Antibody side chains at the surface of RelE

The target was the addiction module toxin RelE from Bosea, possibly a single domain of it. The site spanned helices near both ends of its chain, a short strand and the two termini.

Target sequence: MGDVYKFKPFARYARKAGISDAMLCRAAQEIEAGRVDADLGGGVVKQRVARDGEGRSGGFRTIVLFRVGTSLFFIRGFARNERDNITAVELTLLKQASAVTLSLPPAAIQKAIAAGEIIEIDCGVRS

Starting antibody Fv: VH: EVQLQQSGAELVKPGASVKLSCTASGFTLIDHYLHWVKQRPEQGLEWIGRIDTSTGNTKYDPKFQGKATITADTSSNAAYLQLSSLTSEDTAVYFCARGRSRFHYWGQGTLVTVSS VL: DIVLTQSPASLAVSLGQRATISCRASESVTRLSYDSLHWYQQKPGQPPKLLIYRASTLQSGIPTRFSGSGSRTDFTLTINPVEADDVATYYCQQSVNALAAFGGGTKLEIK

The two are predicted to dock like this:
């Protein structure tokens, strides 16, 4: 499994929504195993994340991520009771952002991590 | 640029307590893990514990339960290590470090000397 | 409680030769294809410096003469060729159980 990251605005969302890194790692494992909920093209994926204490068929939060090479970048979530549909305009912007992320040299990624604009997620930790 | 600036050296008496600080610049501390690592003179590295600055949750090595207390103040962009009931075994350099699982960013270290 | 045992405790290597440092974990530090074992260099009066993470990935800015290998319980840091600037103590660290623990260290000297 490749590197897993979250963008800072998503980290803020996840904190407020009660989405832990362990929950994001489970979503990453499902995607790695080929269980992709919605592949929107251009590296953009919409995935459901089970809430803690509920089964996969129970309560969920919908999130959007970029698949960039072997890495995953969590980018967006939805507010409680927000419909999780993505407009054509939004999808175009997400695909453009995904392409920009793919084009970044490793040094630019490291600079963003240093500044905290991109936050590493450790999926190797035994919970 | 990213920096972790630690407070200055401490000379303290046995039985006292000390509180060390680690202030972040170049990033906001929230959403990061902040760790503390002890190194006695000419000895190895000992992980003390860490704080998840987004939740306030802490984890400690069992050897430091009751000895160390880690806190954070996101409004001042700083984390703290309090050491209680000091003995000569607590004489060491104390480092803070940022990272989820591995530590690329370190403070310069704070020397604590416990002397009668 | 995962114990990391480094060997040797110290070694002396001629300039231009290969240094090999071992780290053994008391239980596997590999989970979900992540090898949660990291290597640091520390010089006197300085904080540790991350060299290699997840067993074999070279940290940005670290020379390619440093390399790491291994999985599960047995890991190796290799320095080839050894240069004068490599005089330091080297530590392994695991992160698999959320209790980040360090090995005892290996002091490298030039003979």
């Amino acid at each position: 499994m490749g590197d897993v990251y979250k963008f800072k605005p998503f980290a803020r969302y996840a904190r407020k929504a009660g989405i832990s890194d362990a929950m994001l790692c489970r979503a990453a494992q499902e995607i790695e195993a080929g269980r992709v909920d919605a592949d929107l093209g251009g590296g953009v994926v919409k995935q459901r994340v089970a809430r803690d204490g509920e089964g996969r068929s129970g309560g969920f939060r919908t999130i959007v991520l970029f698949r960039v090479g072997t890495s995953l970048f969590f980018i967006r979530g939805f507010a409680r009771n927000e419909r999780d549909n993505i407009t054509a305009v939004e999808l175009t912007l997400l695909k453009q952002a995904s392409a920009v992320t793919l084009s970044l040299p490793p040094a630019a990624i490291q600079k963003a991590i240093a500044a905290g604009e991109i936050i590493e997620i450790d999926c190797g930790v035994r919970s | 640029e990213v920096q972790l600036q630690q407070s200055g050296a401490e000379l303290v008496k046995p039985g006292a307590s000390v509180k060390l600080s680690c202030t972040a610049s170049g990033f906001t501390l929230i959403d990061h893990y902040l760790h503390w690592v002890k190194q006695r003179p000419e000895q190895g590295l000992e992980w003390i514990g860490r704080i998840d600055t987004s939740t306030g949750n802490t984890k400690y090595d069992p050897k430091f339960q009751g000895k160390a207390t880690i806190t954070a103040d996101t409004s001042s962009n700083a984390a703290y290590l309090q050491l209680s009931s000091l003995t000569s075994e607590d004489t060491a350099v104390y480092f803070c470090a940022r990272g989820r699982s591995r530590f690329h960013y370190w403070g310069q270290g704070t020397l604590v000397t416990v002397s009668s | 409680d995962i114990v990391l045992t480094q060997s040797p405790a110290s070694l002396a290597v001629s300039l231009g030769q290969r240094a090999t440092i071992s780290c053994r974990a008391s239980e596997s530090v590999t989970r979900l294809s992540y090898d949660s074992l990291h290597w640091y260099q520390q010089k006197p009066g300085q904080p540790p410096k991350l060299l290699i993470y997840r067993a074999s990935t070279l940290q940005s800015g670290i020379p390619t003469r440093f390399s790491g290998s291994g999985s599960r319980t047995d890991f190796t840091l290799t320095i080839n060729p050894v240069e004068a600037d490599d005089v330091a103590t080297y530590y392994c660290q695991q992160s698999v159980n959320a209790l980040a623990a360090f090995g005892g260290g290996t002091k490298l000297e030039i003979k």

Numbering is sequential along each chain, and residues marked heavy or light belong to the antibody. All structures and binding changes were predicted by computer, and none was measured in the lab. Each round was compared with the incumbent, the best design so far.

1. Given heavy T28I, S54H and Y105K, the binder was predicted to bind far worse. Heavy Thr28 had hydrogen-bonded to target Lys8, heavy Ser54 had grazed target Arg15, and heavy Tyr105 had rested against target Ala114. Isoleucine cannot make that hydrogen bond and lysine has no ring, but the variant could not be placed reliably, and no single swap could be blamed.

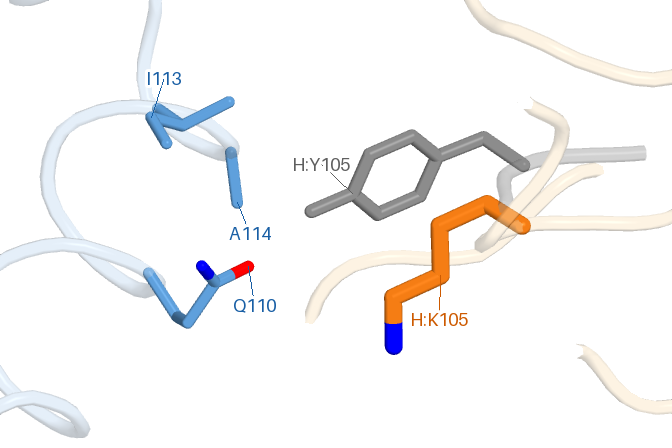
Heavy Y105K near target Gln110, Ile113 and Ala114, with the old side chain gray, the new one orange and target residues blue. In every panel, a dashed line is a polar contact in that particular model; some don't hold up in repeat predictions, and the text doesn't count them.

2. Edited by heavy S54Y and Y105S with light S60A, the binder was expected to bind much less strongly. Light Ser60 had touched target Gln110, and the new complex was too uncertain to read. Both rounds so far had enlarged heavy Ser54 and removed the heavy Tyr105 ring, so either change may have been costly.

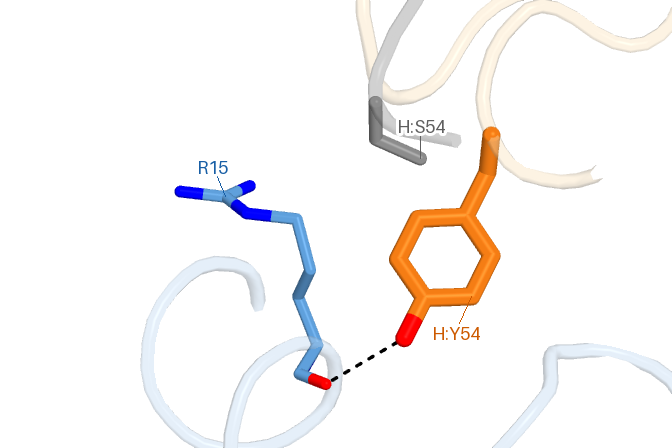
Heavy S54Y beside target Arg15.

3. Grafting heavy G26Q with light R54L and S95H onto the incumbent greatly loosened its predicted grip. No trustworthy structure emerged. Heavy Gly26 and light Ser95 had only brushed the target, whereas light Arg54 had formed a salt bridge with target Asp3. Leucine cannot supply that charge, making it a plausible suspect.

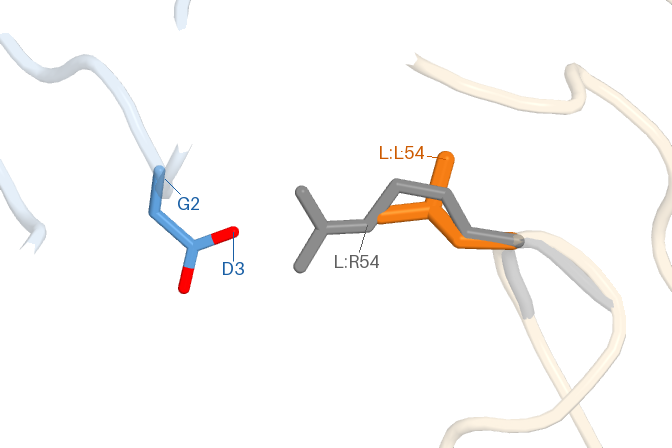
Light R54L, laid onto the earlier design's pose, near target Gly2 and Asp3.

4. With light S95G adopted alone, the target was predicted to be held far more weakly. The serine, in CDR-L3, had just reached target Asp122 and Val125, and the variant's position was uncertain. Such faint contacts did not explain so large a loss.

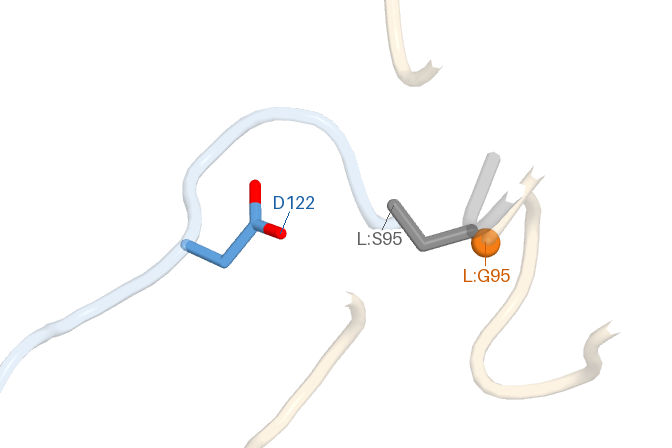
Light S95G near target Asp122.

5. Given light T30E, the binder was expected to bind far worse. Neither side chain touched the target steadily. Neighboring light Arg31 lost its packing and hydrogen bond with target Val125, although new contacts formed with target Asp122 and Cys123. The swap may have disturbed CDR-L1 indirectly.

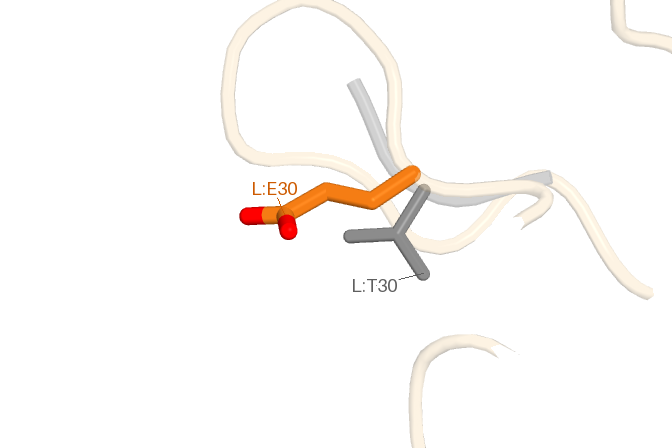
Light T30E, with no target residue close enough to draw.

6. Edited by heavy R100T, the binder was predicted to bind more strongly, and it became the incumbent. The CDR-H3 arginine had paired with target Asp21 but also sat near the like charge of target Lys6. Threonine instead hydrogen-bonded to the backbone of target Glu120 and lay against Asp122, to which heavy Ser101 gained a hydrogen bond. Relieved repulsion and a closer fit probably outweighed the lost salt bridge.

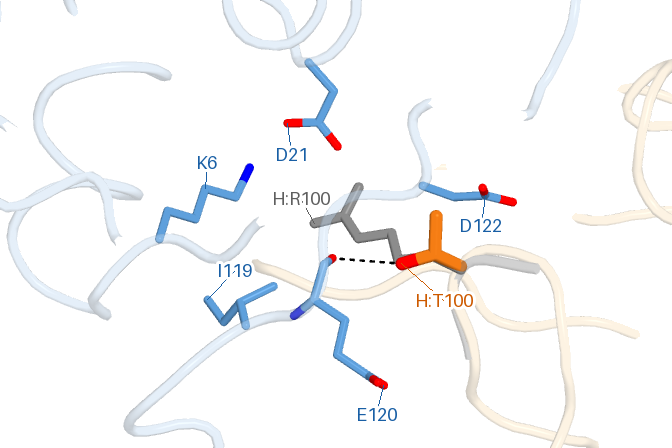
Heavy R100T among target Lys6, Asp21, Glu120 and Asp122.

7. Grafting on light L32W and V96A loosened the modelled grip. The tryptophan kept leucine's contact with target Gln29 and added Cys123, while the alanine kept a backbone hydrogen bond to target Arg126. New hydrogen bonds appeared elsewhere, but light Glu27 lost its salt bridge to target Arg126 and light Arg31 let go of target Val125. The bulky ring may have displaced CDR-L1.

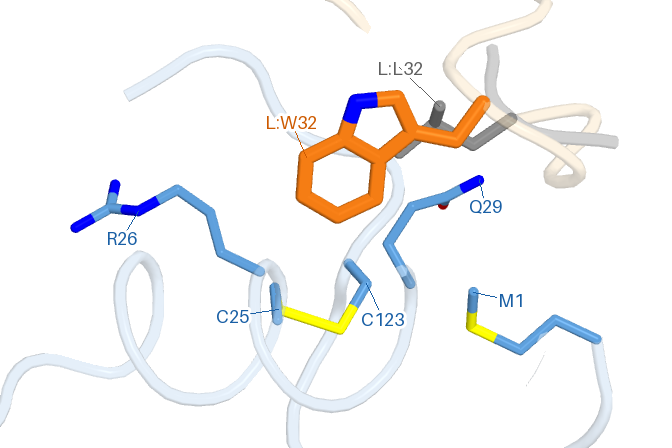
Light L32W near target Met1, Gln29 and Cys123.

8. With light S36Y adopted, the target was expected to be held far more weakly. Serine had only skimmed target Gly124, whereas tyrosine hydrogen-bonded to its backbone and pressed against it and Asp122. However, heavy Thr100 and light Arg31 lost their hydrogen bonds to the target backbone, and heavy Ser54 drew away from target Arg15. With these neighbors, the ring's local gains apparently came at a wider cost.

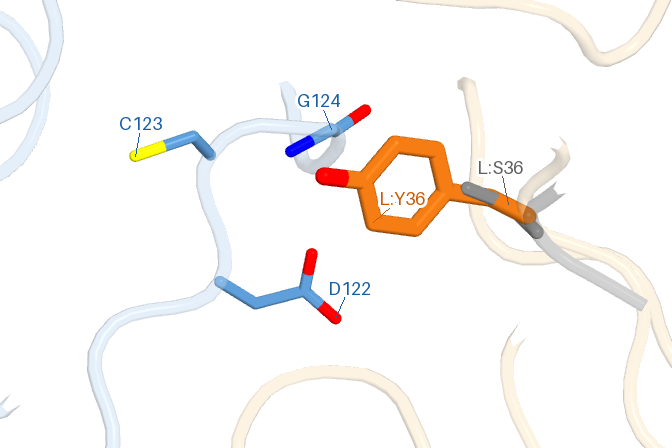
Light S36Y beside target Asp122, Cys123 and Gly124.

9. Given light Y34R, S36Y and N97E, the binder was predicted to bind better, and all three swaps entered the incumbent. Light Tyr34 had touched target Met1, Gly2, Cys123 and Gly124. Arginine instead bonded to the Met1 backbone and formed a salt bridge with Asp3. Light Tyr36 repeated its round 8 contacts and added a hydrogen bond to target Asp122, while light 97 still only grazed target Arg126. The same two backbone hydrogen bonds were lost, along with the light Glu27 salt bridge. Perhaps removing one ring made room for the other, but neither companion swap was tested alone.

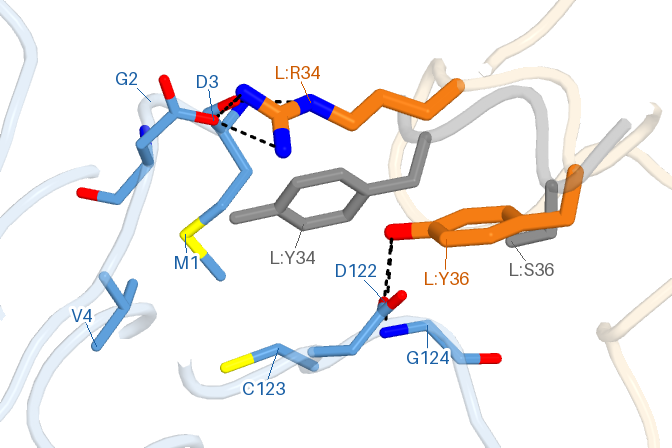
Light Y34R and S36Y near target Met1, Asp3, Asp122 and Gly124.

10. Edited by heavy T100E with light R31E and S95G, the binder was expected to bind much less strongly. It could not be positioned with confidence. Heavy Thr100 had sat near target Glu120 and Asp122, which would probably repel a glutamate. Light Arg31 had lain against target Gly124, and its charge reversal may also have mattered.

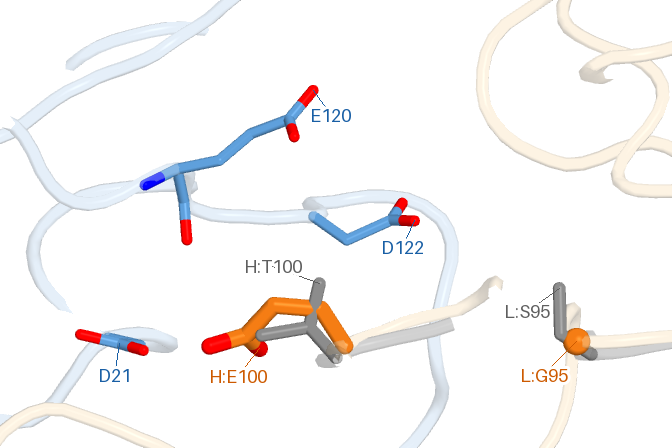
Heavy T100E and light S95G, laid onto the earlier design's pose, with target Asp21, Glu120 and Asp122.

11. Grafting on light S95G alone left the predicted grip about the same, and the incumbent stayed. Both serine and glycine made only marginal contact with target Val125. The contrast with round 4 suggested that this swap's effect depended on the surrounding sequence.

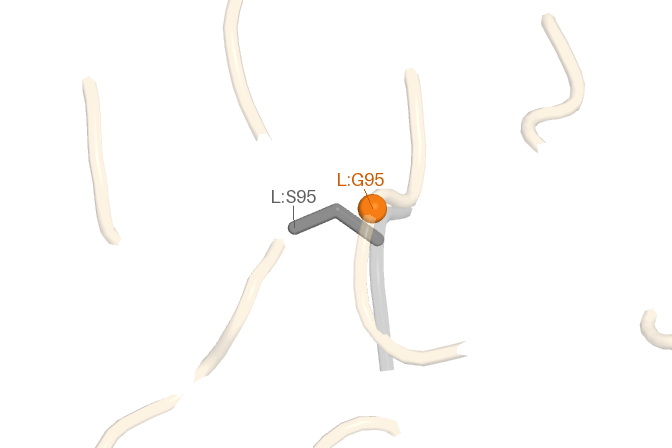
Light S95G, with no target residue within drawing range.

12. With heavy S101N and light E97R adopted, the target was held more weakly in the prediction. The asparagine still touched target Asp122 but lacked serine's hydrogen bond, and the arginine hardly reached the target. Light Tyr36 also lost its hydrogen bonds to target Asp122 and Gly124. Disruption around Asp122 was a likely cause.

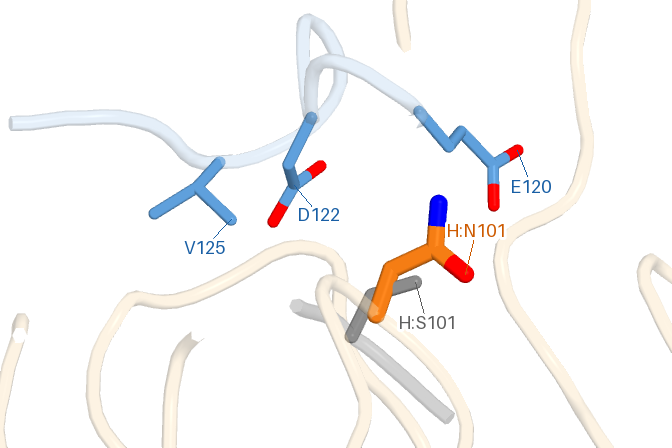
Heavy S101N near target Glu120, Asp122 and Val125.

13. Given light R31S and S95G, the binder was expected to bind better, and both swaps were carried forward. Light Ser31 kept arginine's contact with target Gly124 and added a hydrogen bond to its backbone, while light Gly95 remained peripheral. Heavy Thr100 gained a hydrogen bond to target Asp122, and light Thr30 and Val96 gained contacts with target Arg126. Since S95G alone had been neutral on this incumbent, the smaller residue at light 31 probably helped, perhaps by letting the target's tail settle closer.

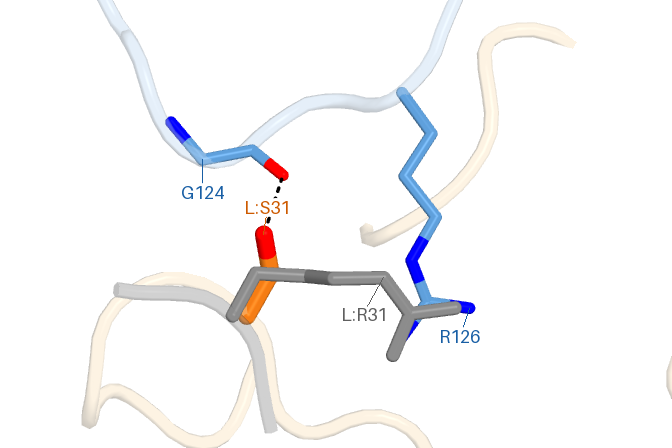
Light R31S beside target Gly124 and Arg126.

14. Edited by heavy R98K and T100N, the binder was predicted to bind less strongly. Lysine kept arginine's hydrogen bonds to the backbone of target Ile113 and Ala114 but lost its packing against Ala114. Asparagine touched target Asp122 without threonine's hydrogen bond. Either loss could have outweighed a new contact between heavy His32 and target Ile119.

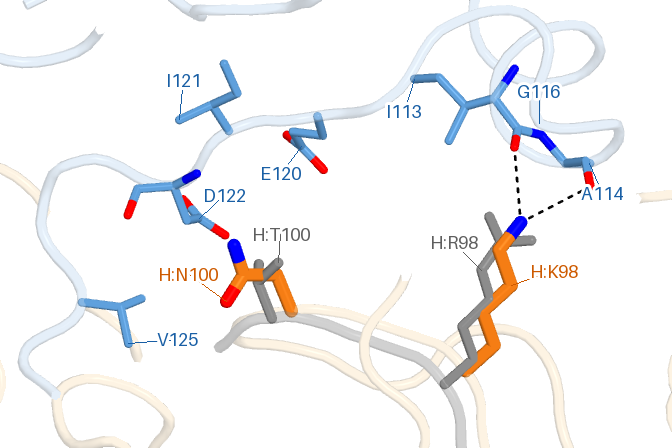
Heavy R98K and T100N near target Ile113, Ala114, Glu120 and Asp122.

The best design came from round 13 and carried heavy R100T with light R31S, Y34R, S36Y, S95G and N97E. It was predicted to bind far better than the starting antibody, with a confidently modelled interface.

Final sequence: VH: EVQLQQSGAELVKPGASVKLSCTASGFTLIDHYLHWVKQRPEQGLEWIGRIDTSTGNTKYDPKFQGKATITADTSSNAAYLQLSSLTSEDTAVYFCARGTSRFHYWGQGTLVTVSS VL: DIVLTQSPASLAVSLGQRATISCRASESVTSLSRDYLHWYQQKPGQPPKLLIYRASTLQSGIPTRFSGSGSRTDFTLTINPVEADDVATYYCQQGVEALAAFGGGTKLEIK

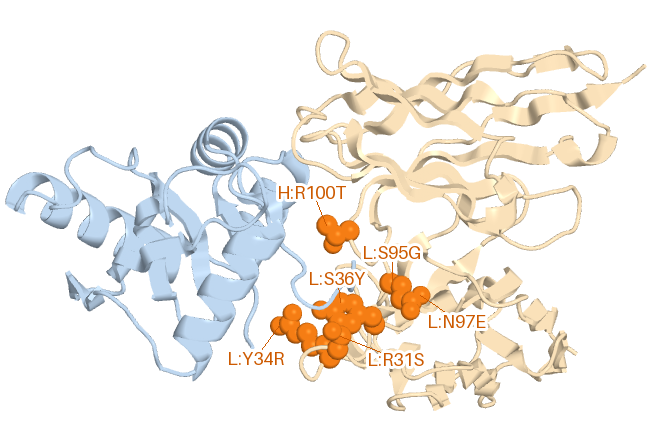
The final complex, with the target pale blue, the binder pale orange and side chains that differ from the start as orange spheres.

Overall, the predictions favored hydroxyl groups around target Asp122, supplied by heavy Thr100, heavy Ser101 and light Tyr36, though that tyrosine helped only in the company of light Y34R and N97E. They favored hydrogen bonds to the backbone of the target's tail, with a small polar residue at light 31 reaching Gly124 and the light chain's own backbone meeting Arg126.

The favored design also matched charges, with light Arg34 and Arg54 facing target Asp3, heavy Arg102 facing target Glu120, and heavy Asp31 facing target Arg15. It kept heavy Thr28 at target Lys8, heavy Arg98 and Tyr105 against target Ala114, and light Leu32 at target Gln29. The predictions argued against arginine at heavy 100 and glutamate at light 30. More tentatively, since these came in combined swaps, they disfavored glutamate at heavy 100, asparagine at heavy 100 or 101, and extra bulk at light 32.